Biochemist: This site poses a problem of mixed chemistry. The target, a response regulator from Pelagibacterium, offers exposed aromatic and aliphatic side chains beside acidic and basic ones, so a binder must cover a greasy patch while accommodating nearby charges.

The target sequence is: MNVHYLPADAPILIIDDEFLVLWMLQDELQRLGFRSIHTASNVDSSLALVNDREFSFAFLDVNLGEQKSFPIAKVLQERGIPFAFVTGYGRAGLEGKFEETAVLHKPVSRAAIDEVVAIAH

The starting binder, a 69-residue helical miniprotein, is: MAEREGPMTVEEIMREFLDIKRQVMRVVRLAARQGLLSPENKRQVRAYMRRLHQIYAPRLRAARAREAQ

Modelled complex:
Amino acid sequence: MNVHYLPADAPILIIDDEFLVLWMLQDELQRLGFRSIHTASNVDSSLALVNDREFSFAFLDVNLGEQKSFPIAKVLQERGIPFAFVTGYGRAGLEGKFEETAVLHKPVSRAAIDEVVAIAH
Amino acid sequence: MAEREGPMTVEEIMREFLDIKRQVMRVVRLAARQGLLSPENKRQVRAYMRRLHQIYAPRLRAARAREAQ
């Protein structure tokens, strides 16, 4: 565990509709020592989670089925919650939005996950 | 992100590729033990592995060409 960054009980949010990606991110976060990991797979359930509690960091797929995750990203920005997009399309999938937000490219390496979480304050 | 000095070596690319592959296999084994490998989930795993190879194969070819000079 990296004691210089987020504590083990920091709540982390993962939003993706692909089980493999959810489980891979969760697996690496658990290896890093995080104990409070929350997942959602569609826009409505994601917004419900974000409205119900605070998060220290979030991972957000750009596409959730036929919808974009941009409404969720907007809420996270408004609340000052750091997050990264996880996407197979790179920044092109963001359509010129969210230019200052970190992007992780699928397939996501464990090192990339670790670095993005380590940068978050 | 960490700043990189020059392109990745063959060894570095292979290590990253194998690390991702090992993680996928770990997650798949865990899902299998819980009875969660539906036909749809197996399709997702196969698609993810195809994308992994599509991204890393050209990186390996380029790195091998550089090292052979």

Structural biologist: Every structure and binding outcome here is a computational prediction, with no assay behind it. Each candidate makes substitutions in the template, meaning the best binder so far, and is compared with it.

Biochemist: Could you help me understand how Y48F affects recognition of the target?

Structural biologist: Predicted recognition suffers greatly. Tyr48, on the binder's second helix, lies against the target's Leu20, Val21, Met24 and Pro107 and hydrogen-bonds to the backbone of its Val108. Phenylalanine loses that bond and the Val21 contact, while binder Ile20 also leaves Val108. The hydroxyl probably helps seat the ring, and the template keeps tyrosine.

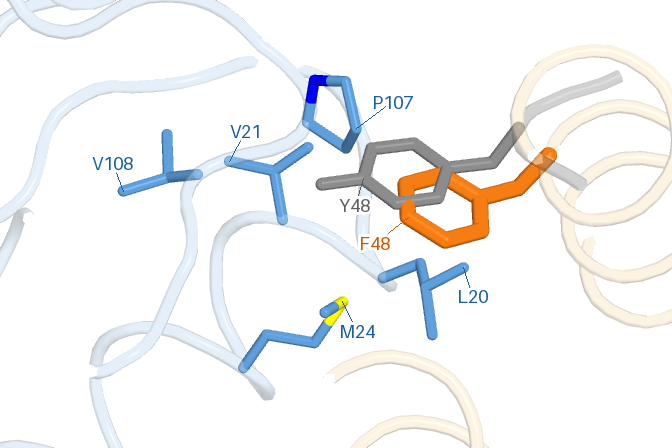
Y48F near target Leu20, Val21, Met24, Pro107 and Val108, with the old side chain gray, the new one orange and target residues blue. In every panel, a dashed line is a polar contact in that particular model; the description keeps to bonds found in a majority of the models.

Biochemist: Does R26Y with Y48K sacrifice binding strength?

Structural biologist: Yes, a great deal of predicted strength goes, and the binder cannot be placed reliably. The pair removes both the salt bridge from Arg26, on the binder's first helix, to target Asp27 and the ring at position 48. Lysine seems ill suited to that ring's nonpolar surroundings, but either substitution could be responsible.

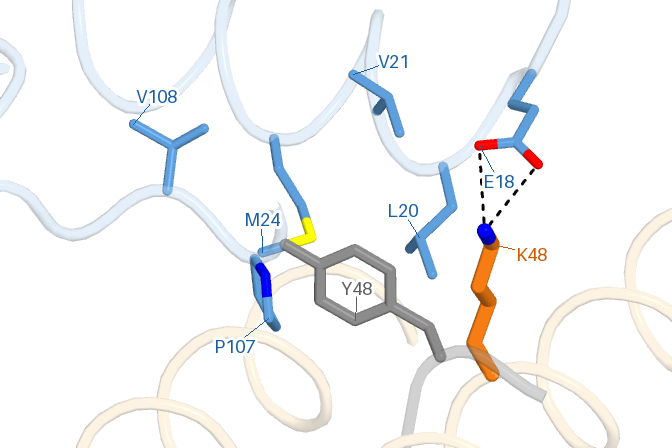
Y48K with target Glu18, Leu20, Val21, Met24, Pro107 and Val108.

Biochemist: What's the binding verdict on A2Q with V24N?

Structural biologist: Unfavorable: much weaker predicted binding, with no dependable model of the complex. Ala2, in a binder loop, only grazes target Glu115, whereas Val24, on the first helix, rests against target Leu20 and Met24. I suspect the cost of burying a polar amide there, though V24N is not isolated.

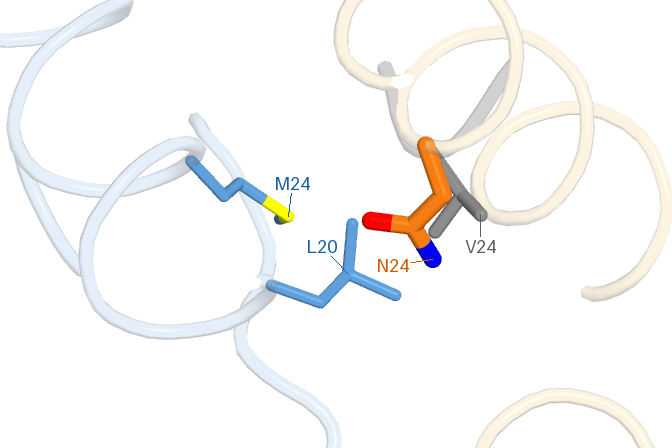
V24N beside target Leu20 and Met24.

Biochemist: Does N41Q improve complementarity at the interface?

Structural biologist: Yes, predicted binding improves, and this becomes the template. Both amides touch target Phe19 from the second helix, but glutamine is a methylene longer. Binder Leu37 replaces Leu36 against target Trp23, while binder Val27 leaves target Leu20 and binder Gln44 loses its hydrogen bond to the Phe19 backbone. The extra reach may let this region settle better around the target's rings.

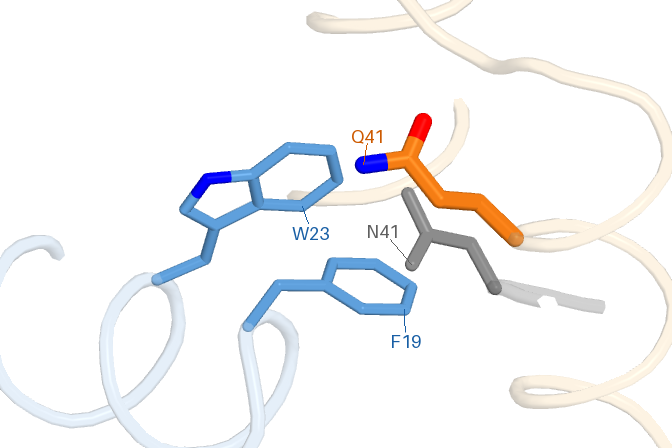
N41Q beside target Phe19 and Trp23.

Biochemist: How do V27A and L37V together affect recognition?

Structural biologist: Recognition suffers badly in the prediction, and the binding arrangement becomes uncertain. In the template, first-helix Val27 meets target Trp23, Met24 and Asp27, and the binder's loop residue Leu37 also meets Trp23. Shortening both plausibly leaves that large indole poorly covered, although their shares cannot be separated.

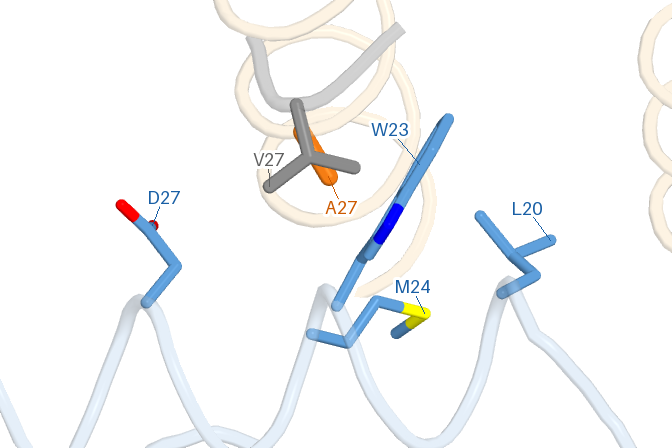
V27A with target Leu20, Trp23, Met24 and Asp27.

Biochemist: Is strength sacrificed by A31I with Q44I?

Structural biologist: Yes, computed strength falls sharply, with no trustworthy placement of the binder. Its Ala31, on the first helix, sits against target Trp23, and its Gln44 against target Phe19. A branched isoleucine might crowd a space that suits a methyl group, or fit poorly at position 44. Added hydrophobicity is no guarantee of fit.

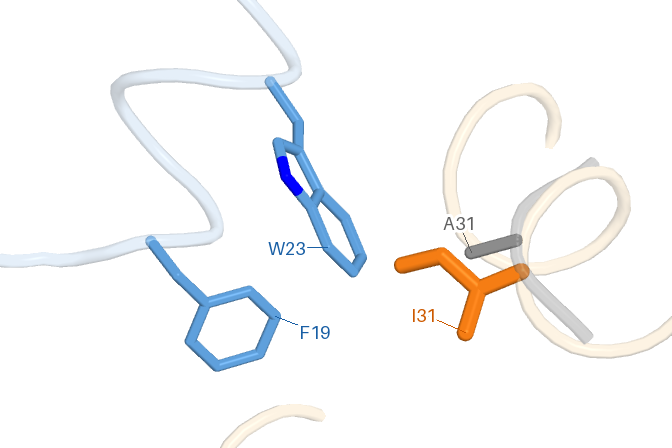
A31I near target Phe19 and Trp23, with the candidate laid onto the earlier design's pose.

Biochemist: What's the verdict on Q41V with Q44W?

Structural biologist: Unfavorable: weaker modelled binding. Both glutamines touch target Phe19, but neither replacement keeps a consistent contact with the target, and the binder sits differently. Valine may lack the reach, or tryptophan may be too bulky. The template still carries only N41Q.

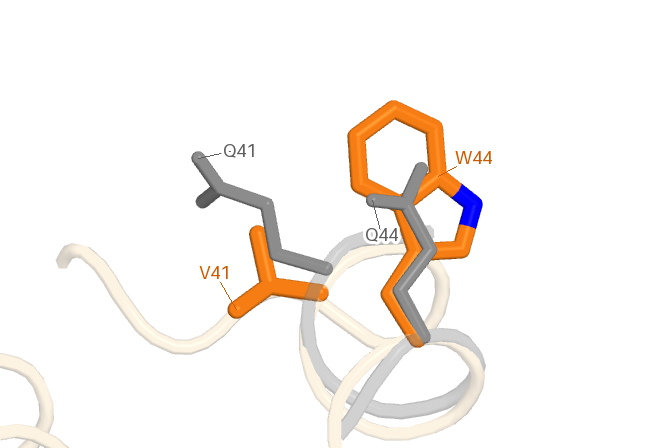
Q41V and Q44W, with the old binder laid onto the new pose.

Biochemist: Does Q23D make the interface more complementary?

Structural biologist: No, predicted binding worsens greatly. Gln23, on the binder's first helix, touches target Met24 and Arg110 and hydrogen-bonds to the Met24 backbone. Aspartate stays against Arg110 and bonds to its backbone, but abandons Met24. Binder Tyr48 also loses Met24, and binder Asp19 loses its salt bridge to Arg110. The shorter acid apparently cannot span both parts of the site.

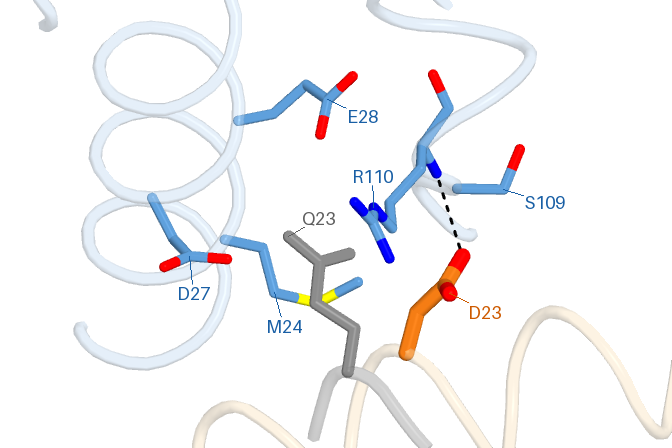
Q23D with target Met24, Asp27, Glu28, Ser109 and Arg110.

Biochemist: I wonder what E16G does to recognition.

Structural biologist: Recognition is predicted to suffer. Glu16, on the binder's first helix, leans on target Ser109, while glycine makes no lasting contact. Binder Arg26 gains packing against target Asp27, evidently without compensating. Glycine's flexibility may also destabilize the helix.

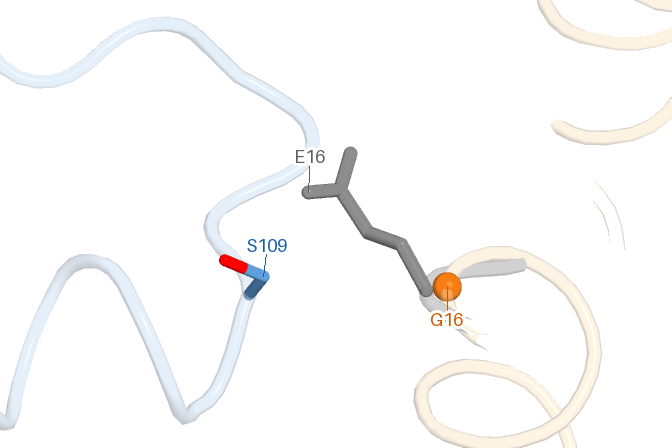
E16G beside target Ser109.

Biochemist: Does Q44K sacrifice binding strength?

Structural biologist: No, predicted strength improves, and Q44K joins N41Q in the template. Lysine touches target Phe19 from the second helix, as glutamine does. Elsewhere, binder Arg26 gains packing against target Asp27, and binder Tyr48 loses target Met24. Lysine's methylenes may suit the ring while its charge stays solvated, but the contacts do not clearly explain the gain.

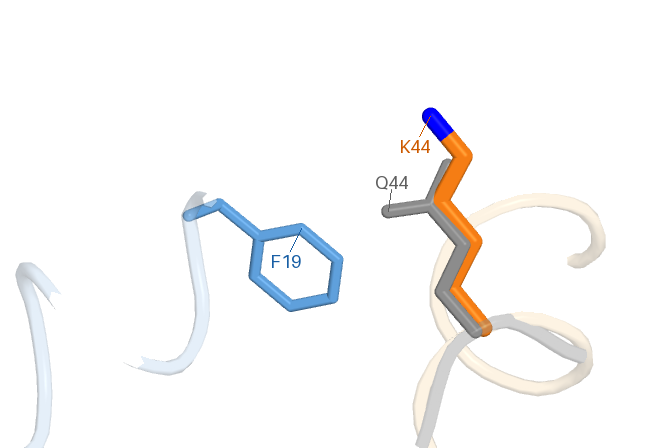
Q44K beside target Phe19.

Biochemist: What's the binding verdict on L37M?

Structural biologist: Unfavorable: weaker computed binding, so leucine stays. Either side chain reaches target Trp23 from the binder's loop, and binder Tyr48 even regains target Met24. The contacts leave this loss unexplained, though the more flexible methionine could cost more to hold in place.

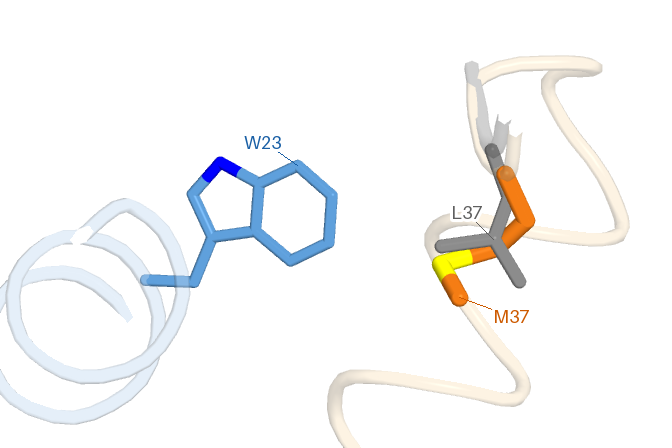
L37M beside target Trp23.

Biochemist: Does Y48W improve complementarity?

Structural biologist: No, modelled binding becomes far worse. In this template, binder Tyr48 rests on target Leu20; tryptophan finds no stable contact, and the binder shifts. Taken with the phenylalanine result, this suggests that the position needs tyrosine's particular shape and polar tip, beyond simply an aromatic ring.

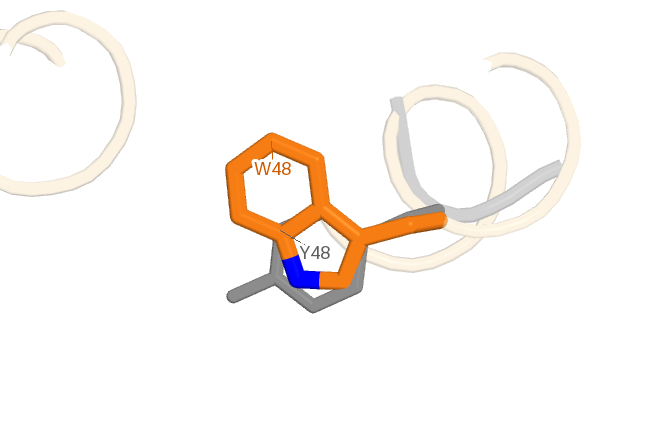
Y48W, with the old binder laid onto the new pose.

Biochemist: How does I20L affect the binder's recognition of the target?

Structural biologist: Predicted recognition suffers. Ile20, on the binder's first helix, fits against Pro107 and Ser109 in a target loop, and leucine keeps only Pro107. Binder Val24 also loses target Leu20, although binder Glu16 and Tyr48 gain packing against target Ser109 and Met24, respectively. Since these side chains are isomers, the position of the branch probably matters.

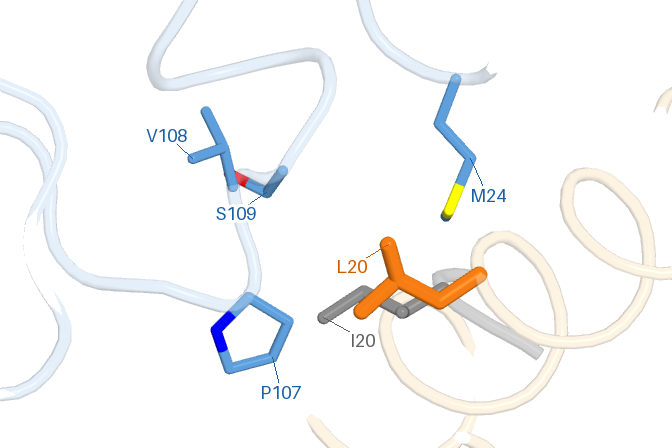
I20L with target Met24, Pro107, Val108 and Ser109.

Biochemist: Does Q23D sacrifice strength in the present template?

Structural biologist: Yes, predicted strength drops. Aspartate again trades the backbone hydrogen bond at target Met24 for one at target Arg110. Binder Arg26 loses its packing against target Asp27 and comes near Arg110, where the like charges may repel. A new salt bridge from binder Arg51 to target Glu18 does not rescue the candidate.

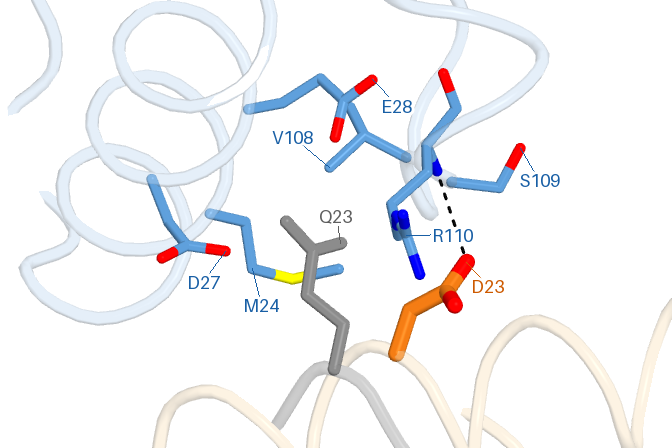
Q23D with target Met24, Asp27, Glu28, Val108, Ser109 and Arg110.

Biochemist: And the verdict on E16L?

Structural biologist: Unfavorable: much weaker expected binding, with no well-defined complex. Binder Glu16 only brushes target Ser109 here, so direct contacts hardly explain so large a loss. Leucine favors helices, so the flexibility argument for glycine cannot cover both results. Glutamate's charge or polarity may be what counts.

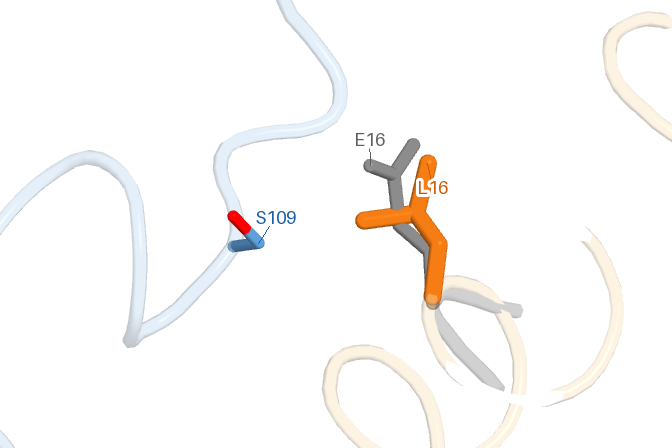
E16L near target Ser109, with the candidate laid onto the earlier design's pose.

Biochemist: Do Q23R and Q41L improve complementarity?

Structural biologist: No, predicted binding worsens greatly, and the binder's position is unresolved. The pair replaces the glutamine linking target Met24 and Arg110 and the glutamine against target Phe19. Arginine might be repelled by Arg110, and leucine might fit Phe19 poorly, but neither is examined alone. The template is unchanged.

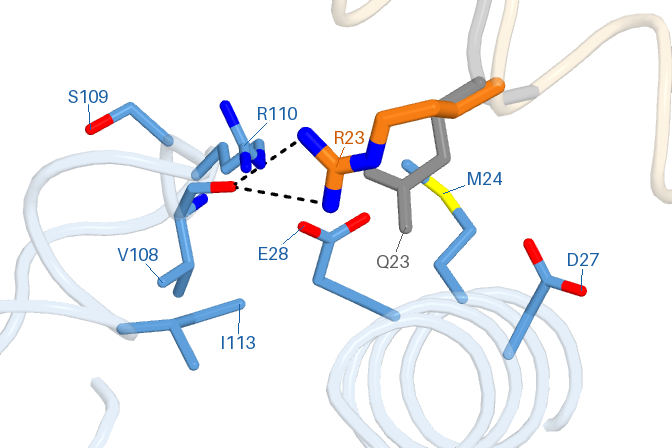
Q23R with target Met24, Asp27, Glu28, Arg110, Ile113 and their neighbors.

Biochemist: Could you help me understand the effect of Q23W with V24A on recognition?

Structural biologist: Predicted recognition improves, and both enter the template. The binder's new Trp23 keeps the backbone hydrogen bond to target Met24 and the packing against Met24 and Arg110. It also reaches the target's Glu28, Ser109 and Ile113 and hydrogen-bonds to its Asp27. An indole offers a broad nonpolar face plus a hydrogen-bond donor, which seems apt for this mixed surface.

Binder Ala24 retains target Met24 but gives up target Leu20, which binder Val45 also leaves. Binder Leu37 gains target Phe19, binder Tyr48 regains Met24, and binder Arg26 loses packing against Asp27. Alanine may make room for the rearrangement, but the credit belongs to the pair.

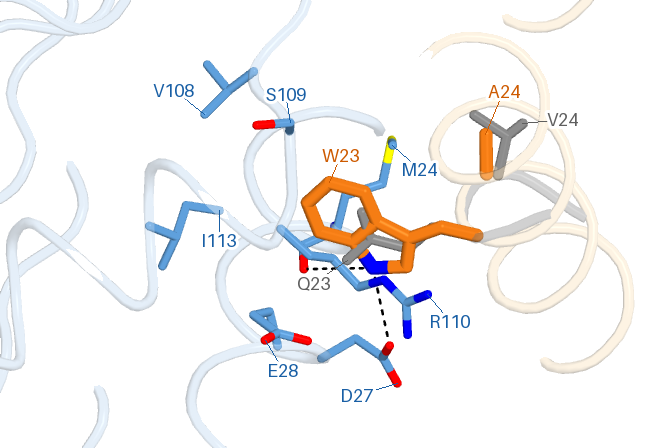
Q23W and V24A with target Met24, Asp27, Glu28, Val108, Ser109, Arg110 and Ile113.

Biochemist: Which design is best overall?

Structural biologist: This template, carrying Q23W, V24A, N41Q and Q44K. Its predicted binding is far better than the starting binder's, and its interface is modelled with confidence.

Its sequence is: MAEREGPMTVEEIMREFLDIKRWAMRVVRLAARQGLLSPEQKRKVRAYMRRLHQIYAPRLRAARAREAQ

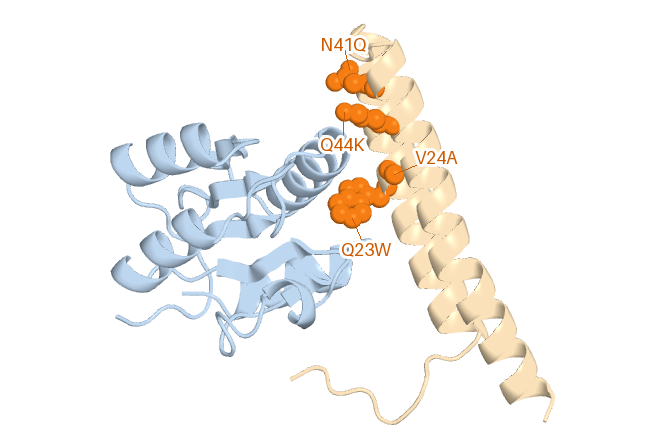
The whole final complex, with the target pale blue, the binder pale orange and side chains that differ from the start as orange spheres.

Biochemist: What does this target want from a binder?

Structural biologist: The predictions favor closely fitted cover for its exposed rings. The binder's Val27, Ala31 and Leu37 meet target Trp23, while its Leu37, Gln41, Lys44 and Val45 meet target Phe19. Long side chains with polar ends do best at 41 and 44. Binder Tyr48 covers target Leu20 and Met24, and binder Ile20 lies against target Pro107, alongside the binder's unvaried Leu52, Ile55 and Tyr56.

Where the surface turns polar, they favor tryptophan at binder position 23, paired with alanine at 24, to span target Met24 and Arg110. Glutamate is preferred at 16, and the best design retains the salt bridge from binder Arg26 to target Asp27.

They disfavor aspartate at 23, glycine or leucine at 16, and even conservative changes such as leucine at 20, methionine at 37, and phenylalanine or tryptophan at 48. On the less certain evidence of paired substitutions, they also argue against arginine at 23, asparagine at 24, shrinking 27 and 37, enlarging 31, and hydrophobic replacements at 41 and 44.